Designing a minibinder against CysQ

The target is CysQ, a 3'(2'),5'-bisphosphate nucleotidase from Alphaproteobacteria. Its binding site spans helices and neighboring loops and mixes hydrophobic, polar and charged side chains.

Target sequence: MSINKFLNIKLLETVGMVSINAGKAVMDVYKEDFQVEEKSPNHPVTKADMISHTIIKNSLENLLPDTFFFSEESEEISWQERQKWKNYWLVDPLDGTKEFIKRNGEFTINIALINEFKPILGVVYAPYTSKIYLAATGYGAYLKNATVTEKFLSLDDNCKLKKVNTFEKLDELRVVSSRSHKNNEKMKKWLSLQNKYRLIYSGSSIKFCLIAEGKADIYPRFRPTSEWDTAAGHCILKEAGGNVKDLENNEIQYNNKESVINPEFIASRY

Starting binder, 78 residues: LTEQQERGFDKMLDLFARNVSDVTEIYAQARQAASAGDREGAIQILRDMAKKYGLSQEDFENIRELFFYLHELALAKQ

Predicted complex (target, then binder):
């Protein structure tokens, strides 16, 4: 069955509200006073992960026909079963666990809908900063402020992102990266080939969203990512006029191989 | 999908947008009743939801039609 018949602004608003609900639970855990600086099985971040997963799963798993549910916290699913999926929710219930532990607010909830290898809906919610990014194929990309107490999400032209591929090219390339990825040898070599650039540091899937927002130009990634880390941000950037391509210039695809690990990629507004 | 089912889907989404937690729980209860063979119980749960949210008789009927369509699809996948 073609899931595209169900794709609309109302679905996007609904999934956005699911992410806000999960963000409320994450923030309740975040507000607990914890002194452990390192992730452990008993660390509150593990509780936040699982609560977010449960809320999102319960809300989404039966929302659409012929649509499966897969998250970072899901039980193992065989490749033989997973490769048959045409439609599924692909979720990272809490991206940026280091940022959660460090209390810098750069953690996100990532929800994507995958149809035949492509992300056709994406939501990235940063509950600490109250920023929500949303996109659906053919409907554009959106940015709105929404605290975890938000009761209603409405998307209109006032919150719609402009196409970043139409912006004037600047002399200085704005490169977004994680703070540790700067030291990667492939990253150093890639940067040495650029004429004029500056680095913007950000955690989690926010890096895609900064490009979609027009605050960065390019995000080269030479360290591993999982498909649930990238799918929602990919949809948002794509609908904002950008792209996410591997080093052979092919658009990144999802569930087209047994491994959930992405190839190396470059996300770009160009 | 029929036009009735599409209208039911749009209204279902409107309800979720108004209160995701409450509507999620209501639909879970309705699905549990339907899975146990209690069709009238599932219908009554949906009817009570329609009253709670001020839905028209037509909106209720469209939501009921969609609910059982999706339920039957889920059973076929088992």
């Amino acid at each position: 069955m073609s899931i595209n018949k169900f794709l609309n602004i109302k679905l996007l608003e609904t999934v956005g509200m699911v992410s806000i609900n999960a963000g409320k639970a994450v923030m309740d855990v975040y507000k607990e006073d914890f002194q452990v600086e390192e992730k452990s099985p008993n660390h509150p971040v593990t509780k936040a992960d699982m609560i977010s997963h449960t809320i999102i799963k319960n809300s989404l798993e039966n929302l659409l026909p012929d649509t499966f549910f897969f998250s970072e916290e899901s039980e193992e699913i065989s490749w033989q079963e997973r490769q048959k999926w045409k439609n599924y929710w692909l979720v990272d219930p809490l991206d940026g666990t280091k940022e959660f532990i460090k209390r810098n607010g750069e953690f996100t909830i990532n929800i994507a809908l995958i149809n035949e290898f492509k992300p056709i809906l994406g939501v990235v919610y940063a509950p600490y900063t109250s920023k929500i990014y949303l996109a659906a194929t053919g409907y554009g990309a959106y940015l709105k402020n929404a605290t975890v107490t938000e009761k209603f999400l409405s998307l209109d032209d006032n919150c719609k992102l402009k196409k970043v591929n139409t912006f004037e090219k600047l002399d200085e390339l704005r490169v977004v990266s994680s703070r540790s990825h700067k030291n990667n040898e492939k990253m150093k070599k890639w940067l040495s080939l650029q004429n004029k650039y500056r680095l913007i540091y950000s955690g989690s899937s926010i890096k895609f969203c900064l490009i979609a927002e027009g605050k960065a130009d390019i995000y080269p990634r030479f360290r591993p990512t999982s498909e649930w880390d990238t799918a929602a941000g990919h949809c948002i950037l794509k609908e904002a006029g950008g792209n996410v391509k591997d080093l052979e210039n092919n658009e990144i695809q999802y569930n087209n191989k047994e491994s959930v690990i992405n190839p190396e990629f470059i996300a770009s507004r160009y | 999908l029929t036009e009735q089912q599409e209208r039911g889907f749009d209204k279902m989404l409107d309800l979720f947008a108004r209160n995701v937690s409450d509507v999620t729980e209501i639909y879970a209860q309705a699905r549990q009743a339907a899975s146990a063979g209690d069709r009238e119980g599932a219908i009554q749960i949906l009817r009570d939801m329609a009253k709670k949210y001020g839905l028209s008789q037509e909106d209720f009927e469209n939501i009921r039609e969609l609910f059982f369509y999706l339920h039957e699809l889920a059973l076929a996948k088992q």

All structures and outcomes here come from computation, not from measurement. Each mutant is built on the running best, initially the starting binder, and only improvements are carried forward.

1. Problem: If you try Ser21→Ala in the binder, what do you anticipate? Solution: Essentially no change in predicted binding. Ser21, in helix 2, hydrogen-bonds to target Asn21, whereas alanine lacks the hydroxyl and only grazes that residue. The bond appears dispensable, but Ser21 stays.

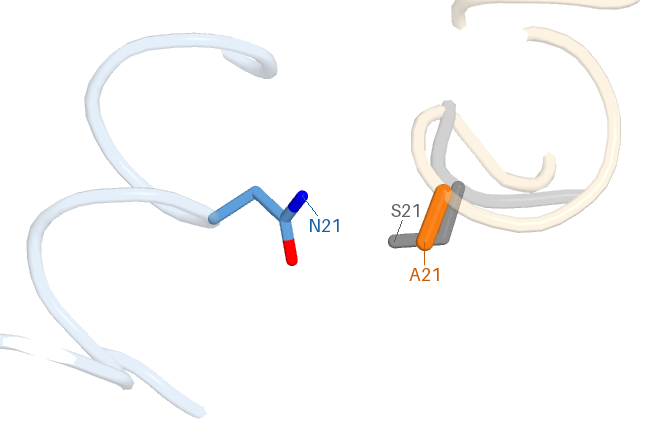
Ser21→Ala beside target Asn21, with the old side chain gray, the new one orange and the target residue blue. These views use one predicted model apiece and draw its polar contacts as dashes; the description keeps to bonds found in a majority of the models.

2. Problem: Is it true, as my colleague thinks, that Lys77→Arg binds more poorly than the running best? Solution: No, predicted binding is comparable. Lysine, in helix 4, rests against target Phe68, while arginine keeps the positive charge and meets target Asp66 instead. The trade seems even, and Lys77 stays.

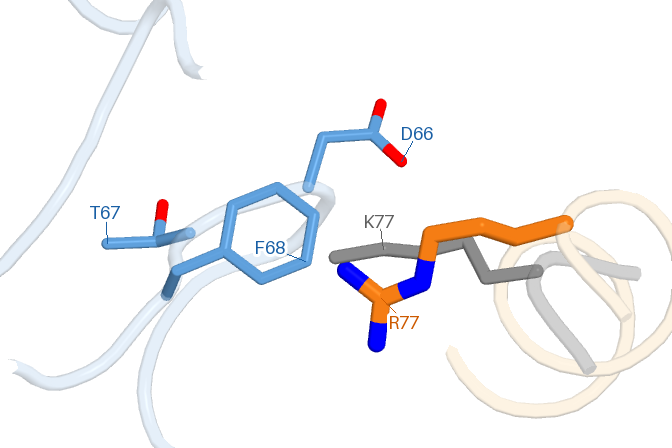
Lys77→Arg with target Asp66, Thr67 and Phe68.

3. Problem: Could Leu66→Phe boost binding? Solution: Yes, the predicted gain is large. Leucine at this helix 4 position has no stable contact with the target, but phenylalanine reaches target Phe6, and pairing the aromatic rings plausibly buries more hydrophobic surface. Binder Asp10 also gains a salt bridge to target Lys10, and binder Tyr69 meets target Pro65. This mutant becomes the running best.

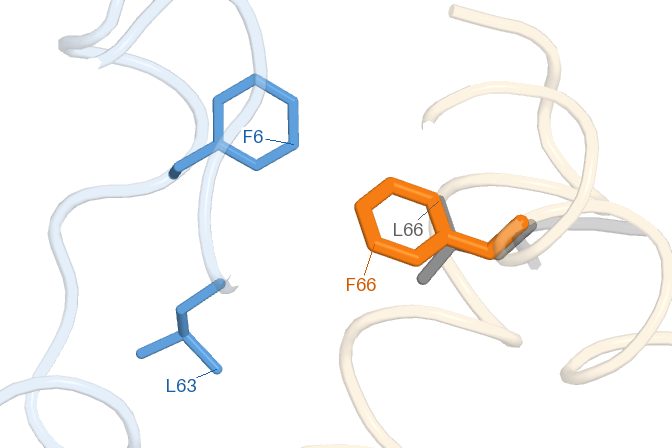
Leu66→Phe with target Phe6 and Leu63.

4. Problem: Is Phe16→Asp worth synthesizing if my goal is tighter binding? Solution: No, it is predicted to bind far worse. Phe16, in helix 1, lies against target Thr14 and Leu63; with aspartate, the binder cannot be placed reliably on the target. A short, charged side chain probably suits this largely nonpolar patch poorly. Phe16 stays.

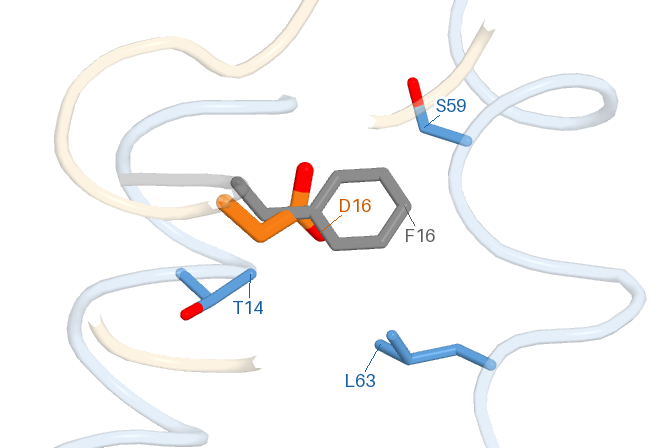
Phe16→Asp with target Thr14, Ser59 and Leu63.

5. Problem: Would the binder bind better or worse after Phe9→Met? Solution: Neither, predicted binding is similar. Phe9, in helix 1, touches target Phe6 and Leu64, and methionine keeps only Phe6. Binder Asp10 trades its salt bridge for a hydrogen bond to target Asn8, and binder Ala17 gains target Thr14 and Phe152, while binder Arg31 and Tyr69 lose target Asn62 and Pro65, respectively. These shifts may cancel out, and Phe9 stays.

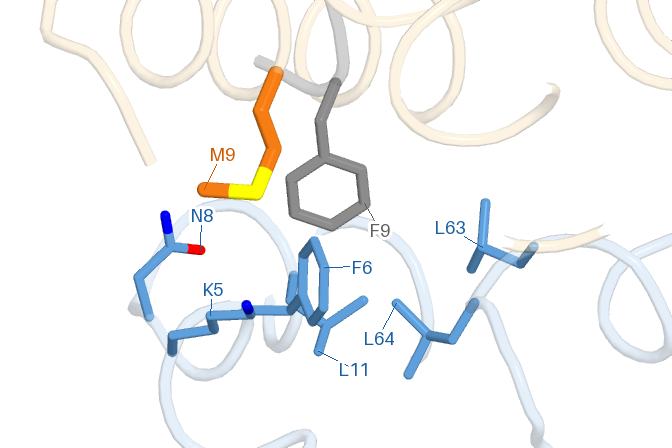
Phe9→Met with target Lys5, Phe6, Asn8, Leu11, Leu63 and Leu64.

6. Problem: Quick check on Gln4→Arg: gain, loss or wash? Solution: A predicted gain. Neither side chain at this helix 1 position holds a contact with the target, so direct contacts do not explain it. Elsewhere, binder Ala17, Arg18 and Val20 pick up target Thr14, Phe152 and Asn21, respectively, while binder Asp10 loses its salt bridge. The effect may be indirect. Arg4 joins the running best.

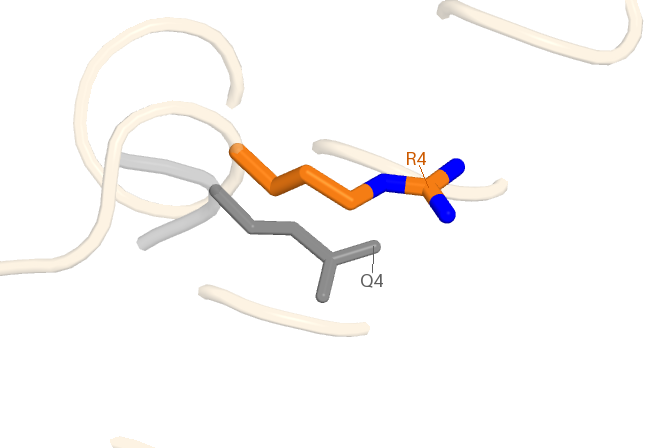
Gln4→Arg, with no target residue near enough to draw.

7. Problem: What outcome would you anticipate from Leu73→Arg? Solution: An improvement in predicted binding. Leucine, in helix 4, only brushes target Met1 and Pro65. Arginine lies along Pro65 and forms a salt bridge with target Asp66, so its length and charge seem to suit this loop. Binder Glu6 and Asp10 also gain salt bridges to target Lys5 and Lys10, respectively, and binder Leu70 reaches target Leu64. Arg73 is carried forward.

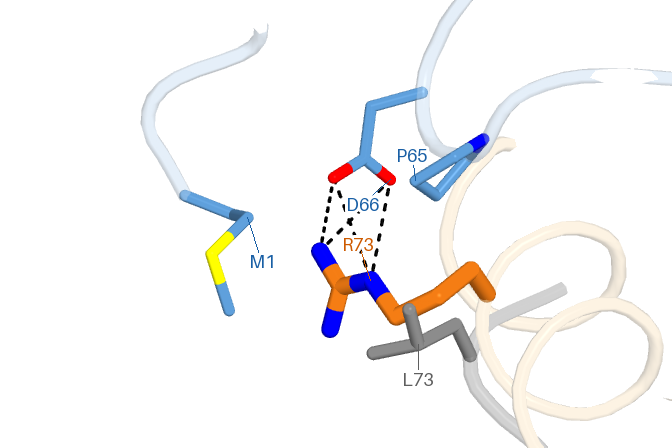
Leu73→Arg with target Met1, Pro65 and Asp66.

8. Problem: My colleague thinks Leu70→Tyr binds more poorly than the running best; do you agree? Solution: Yes, predicted binding is far weaker. Leu70, in helix 4, sits against target Leu64 and Pro65. Tyrosine keeps both, adds target Asn62 and hydrogen-bonds to the target backbone at Glu61 and Asn62. However, binder Asp10 loses its salt bridge, and binder Phe16 and Ala17 lose target Ser59 and Thr14, respectively. The larger ring may disturb how helix 1 sits. Leu70 stays.

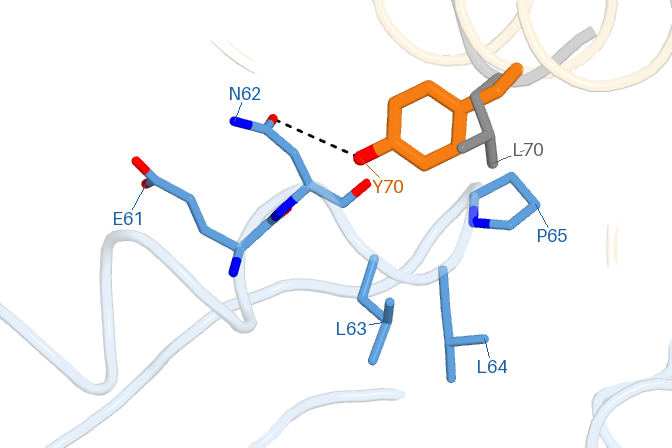
Leu70→Tyr with target Glu61, Asn62, Leu63, Leu64 and Pro65.

9. Problem: Could Leu70→Met strengthen binding? Solution: No, predicted binding falls steeply. Methionine keeps leucine's partners and adds target Asn62, but binder Phe16 loses target Ser59, and binder Ala17 loses target Thr14 and Phe152. Since methionine is flexible and nonpolar, this suggests that leucine's shorter, branched shape matters. The running best is unchanged.

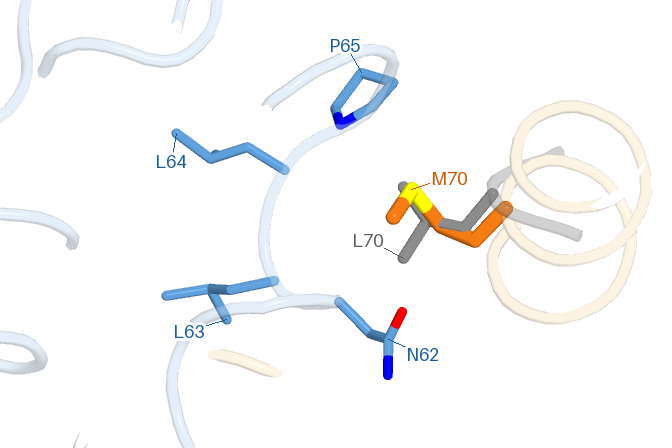
Leu70→Met with target Asn62, Leu63, Leu64 and Pro65.

10. Problem: Is Tyr69→Leu worth making for tighter binding? Solution: Probably not, as modelled binding looks unchanged. Tyrosine, in helix 4, leans on target Pro65. Leucine instead meets target Met1, which binder Leu1 now touches too. One nonpolar contact seems to replace another, and Tyr69 stays.

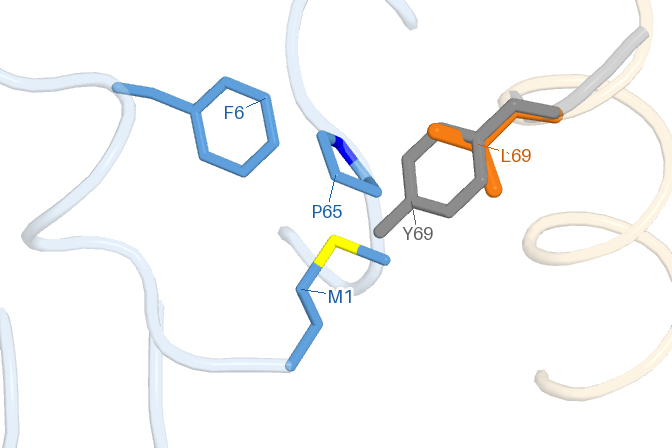
Tyr69→Leu with target Met1, Phe6 and Pro65.

11. Problem: Is binding better or worse after Lys77→Trp? Solution: Neither, it is expected to be similar. Lys77 now touches target Asp66 and Phe68 and hydrogen-bonds to the backbone of target Thr67. Tryptophan keeps Phe68 and hydrogen-bonds to Asp66, while binder Arg31 gains a hydrogen bond to the backbone of target Asn62. Several large side chains apparently fit here, and Lys77 stays.

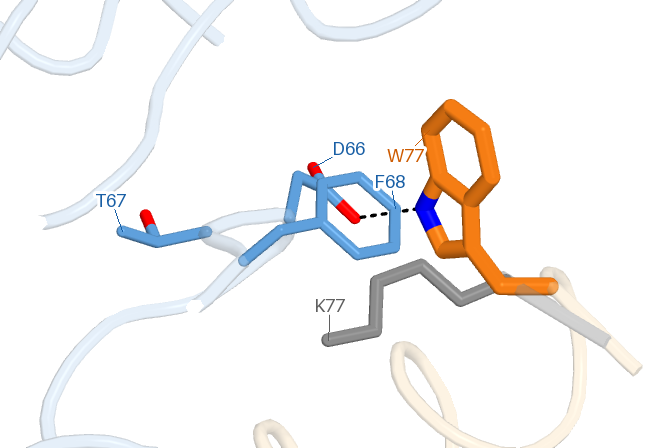
Lys77→Trp with target Asp66, Thr67 and Phe68.

12. Problem: Is Leu1→Met a gain, a loss or a wash? Solution: A predicted wash. Leucine, in the binder's opening loop, contacts target Lys5 and Phe6, while methionine contacts only Phe6. The Lys5 contact seems to matter little. Leu1 stays.

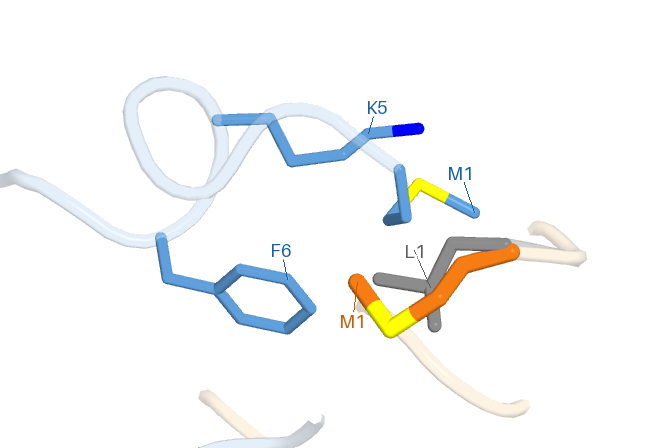
Leu1→Met with target Met1, Lys5 and Phe6.

13. Problem: If you try Ala17→Val, what do you expect? Solution: Essentially no change in computed binding. Alanine, in helix 1, already touches target Thr14 and Phe152. Valine adds target Glu13, but a nonpolar contact with a charged residue probably offers little. Ala17 stays.

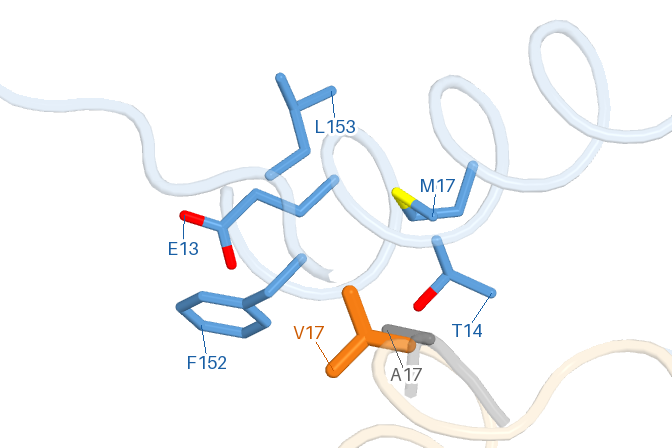
Ala17→Val with target Glu13, Thr14, Met17, Phe152 and Leu153.

14. Problem: Does Leu70→Phe bind more poorly than the running best, as my colleague suspects? Solution: Yes, the predicted loss is large. Phenylalanine keeps target Leu64 and Pro65 and adds target Asn62, which also gains a contact from binder Tyr27 and a hydrogen bond from binder Arg31. Yet binder Phe16 and Ala17 lose the same contacts as with methionine. All three longer replacements may wedge helix 1 out of position. Leu70 stays.

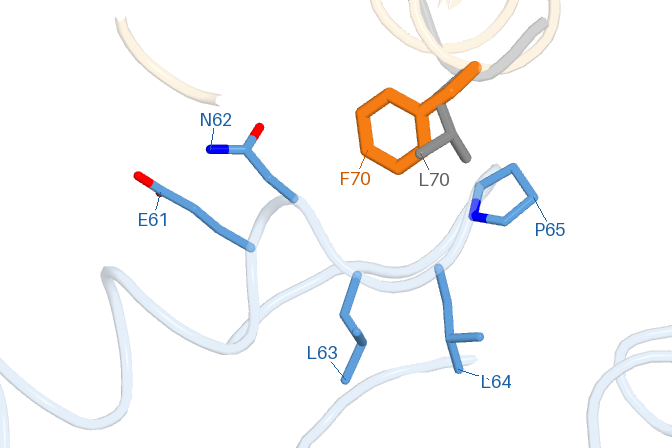
Leu70→Phe with target Glu61, Asn62, Leu63, Leu64 and Pro65.

The overall best design carries Gln4→Arg, Leu66→Phe and Leu73→Arg. It is predicted to bind far better than the start, with a confidently modelled interface.

Final sequence: LTERQERGFDKMLDLFARNVSDVTEIYAQARQAASAGDREGAIQILRDMAKKYGLSQEDFENIREFFFYLHERALAKQ

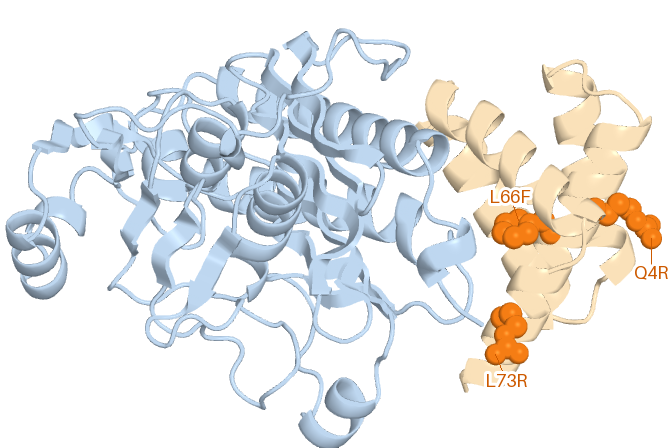
The final complex, with the target pale blue, the binder pale orange and side chains that differ from the start as orange spheres.

Against this target, the predictions favor a hydrophobic center: binder Phe16 against target Thr14 and Leu63, an aromatic ring at binder position 66 against target Phe6, and binder Leu70 against target Leu64 and Pro65. Binder Leu13 and Val20 add nonpolar contacts, though neither is varied here. Around this center they favor complementary charges, notably binder Arg73 with target Asp66, accompanied by acidic helix 1 residues facing target Lys5 and Lys10. Binder Arg4 is favored for no evident reason, and binder positions 1, 9, 17, 21, 69 and 77 tolerate the substitutions tried. The predictions argue against aspartate at binder position 16 and longer side chains at 70, where added local contacts come with losses along helix 1.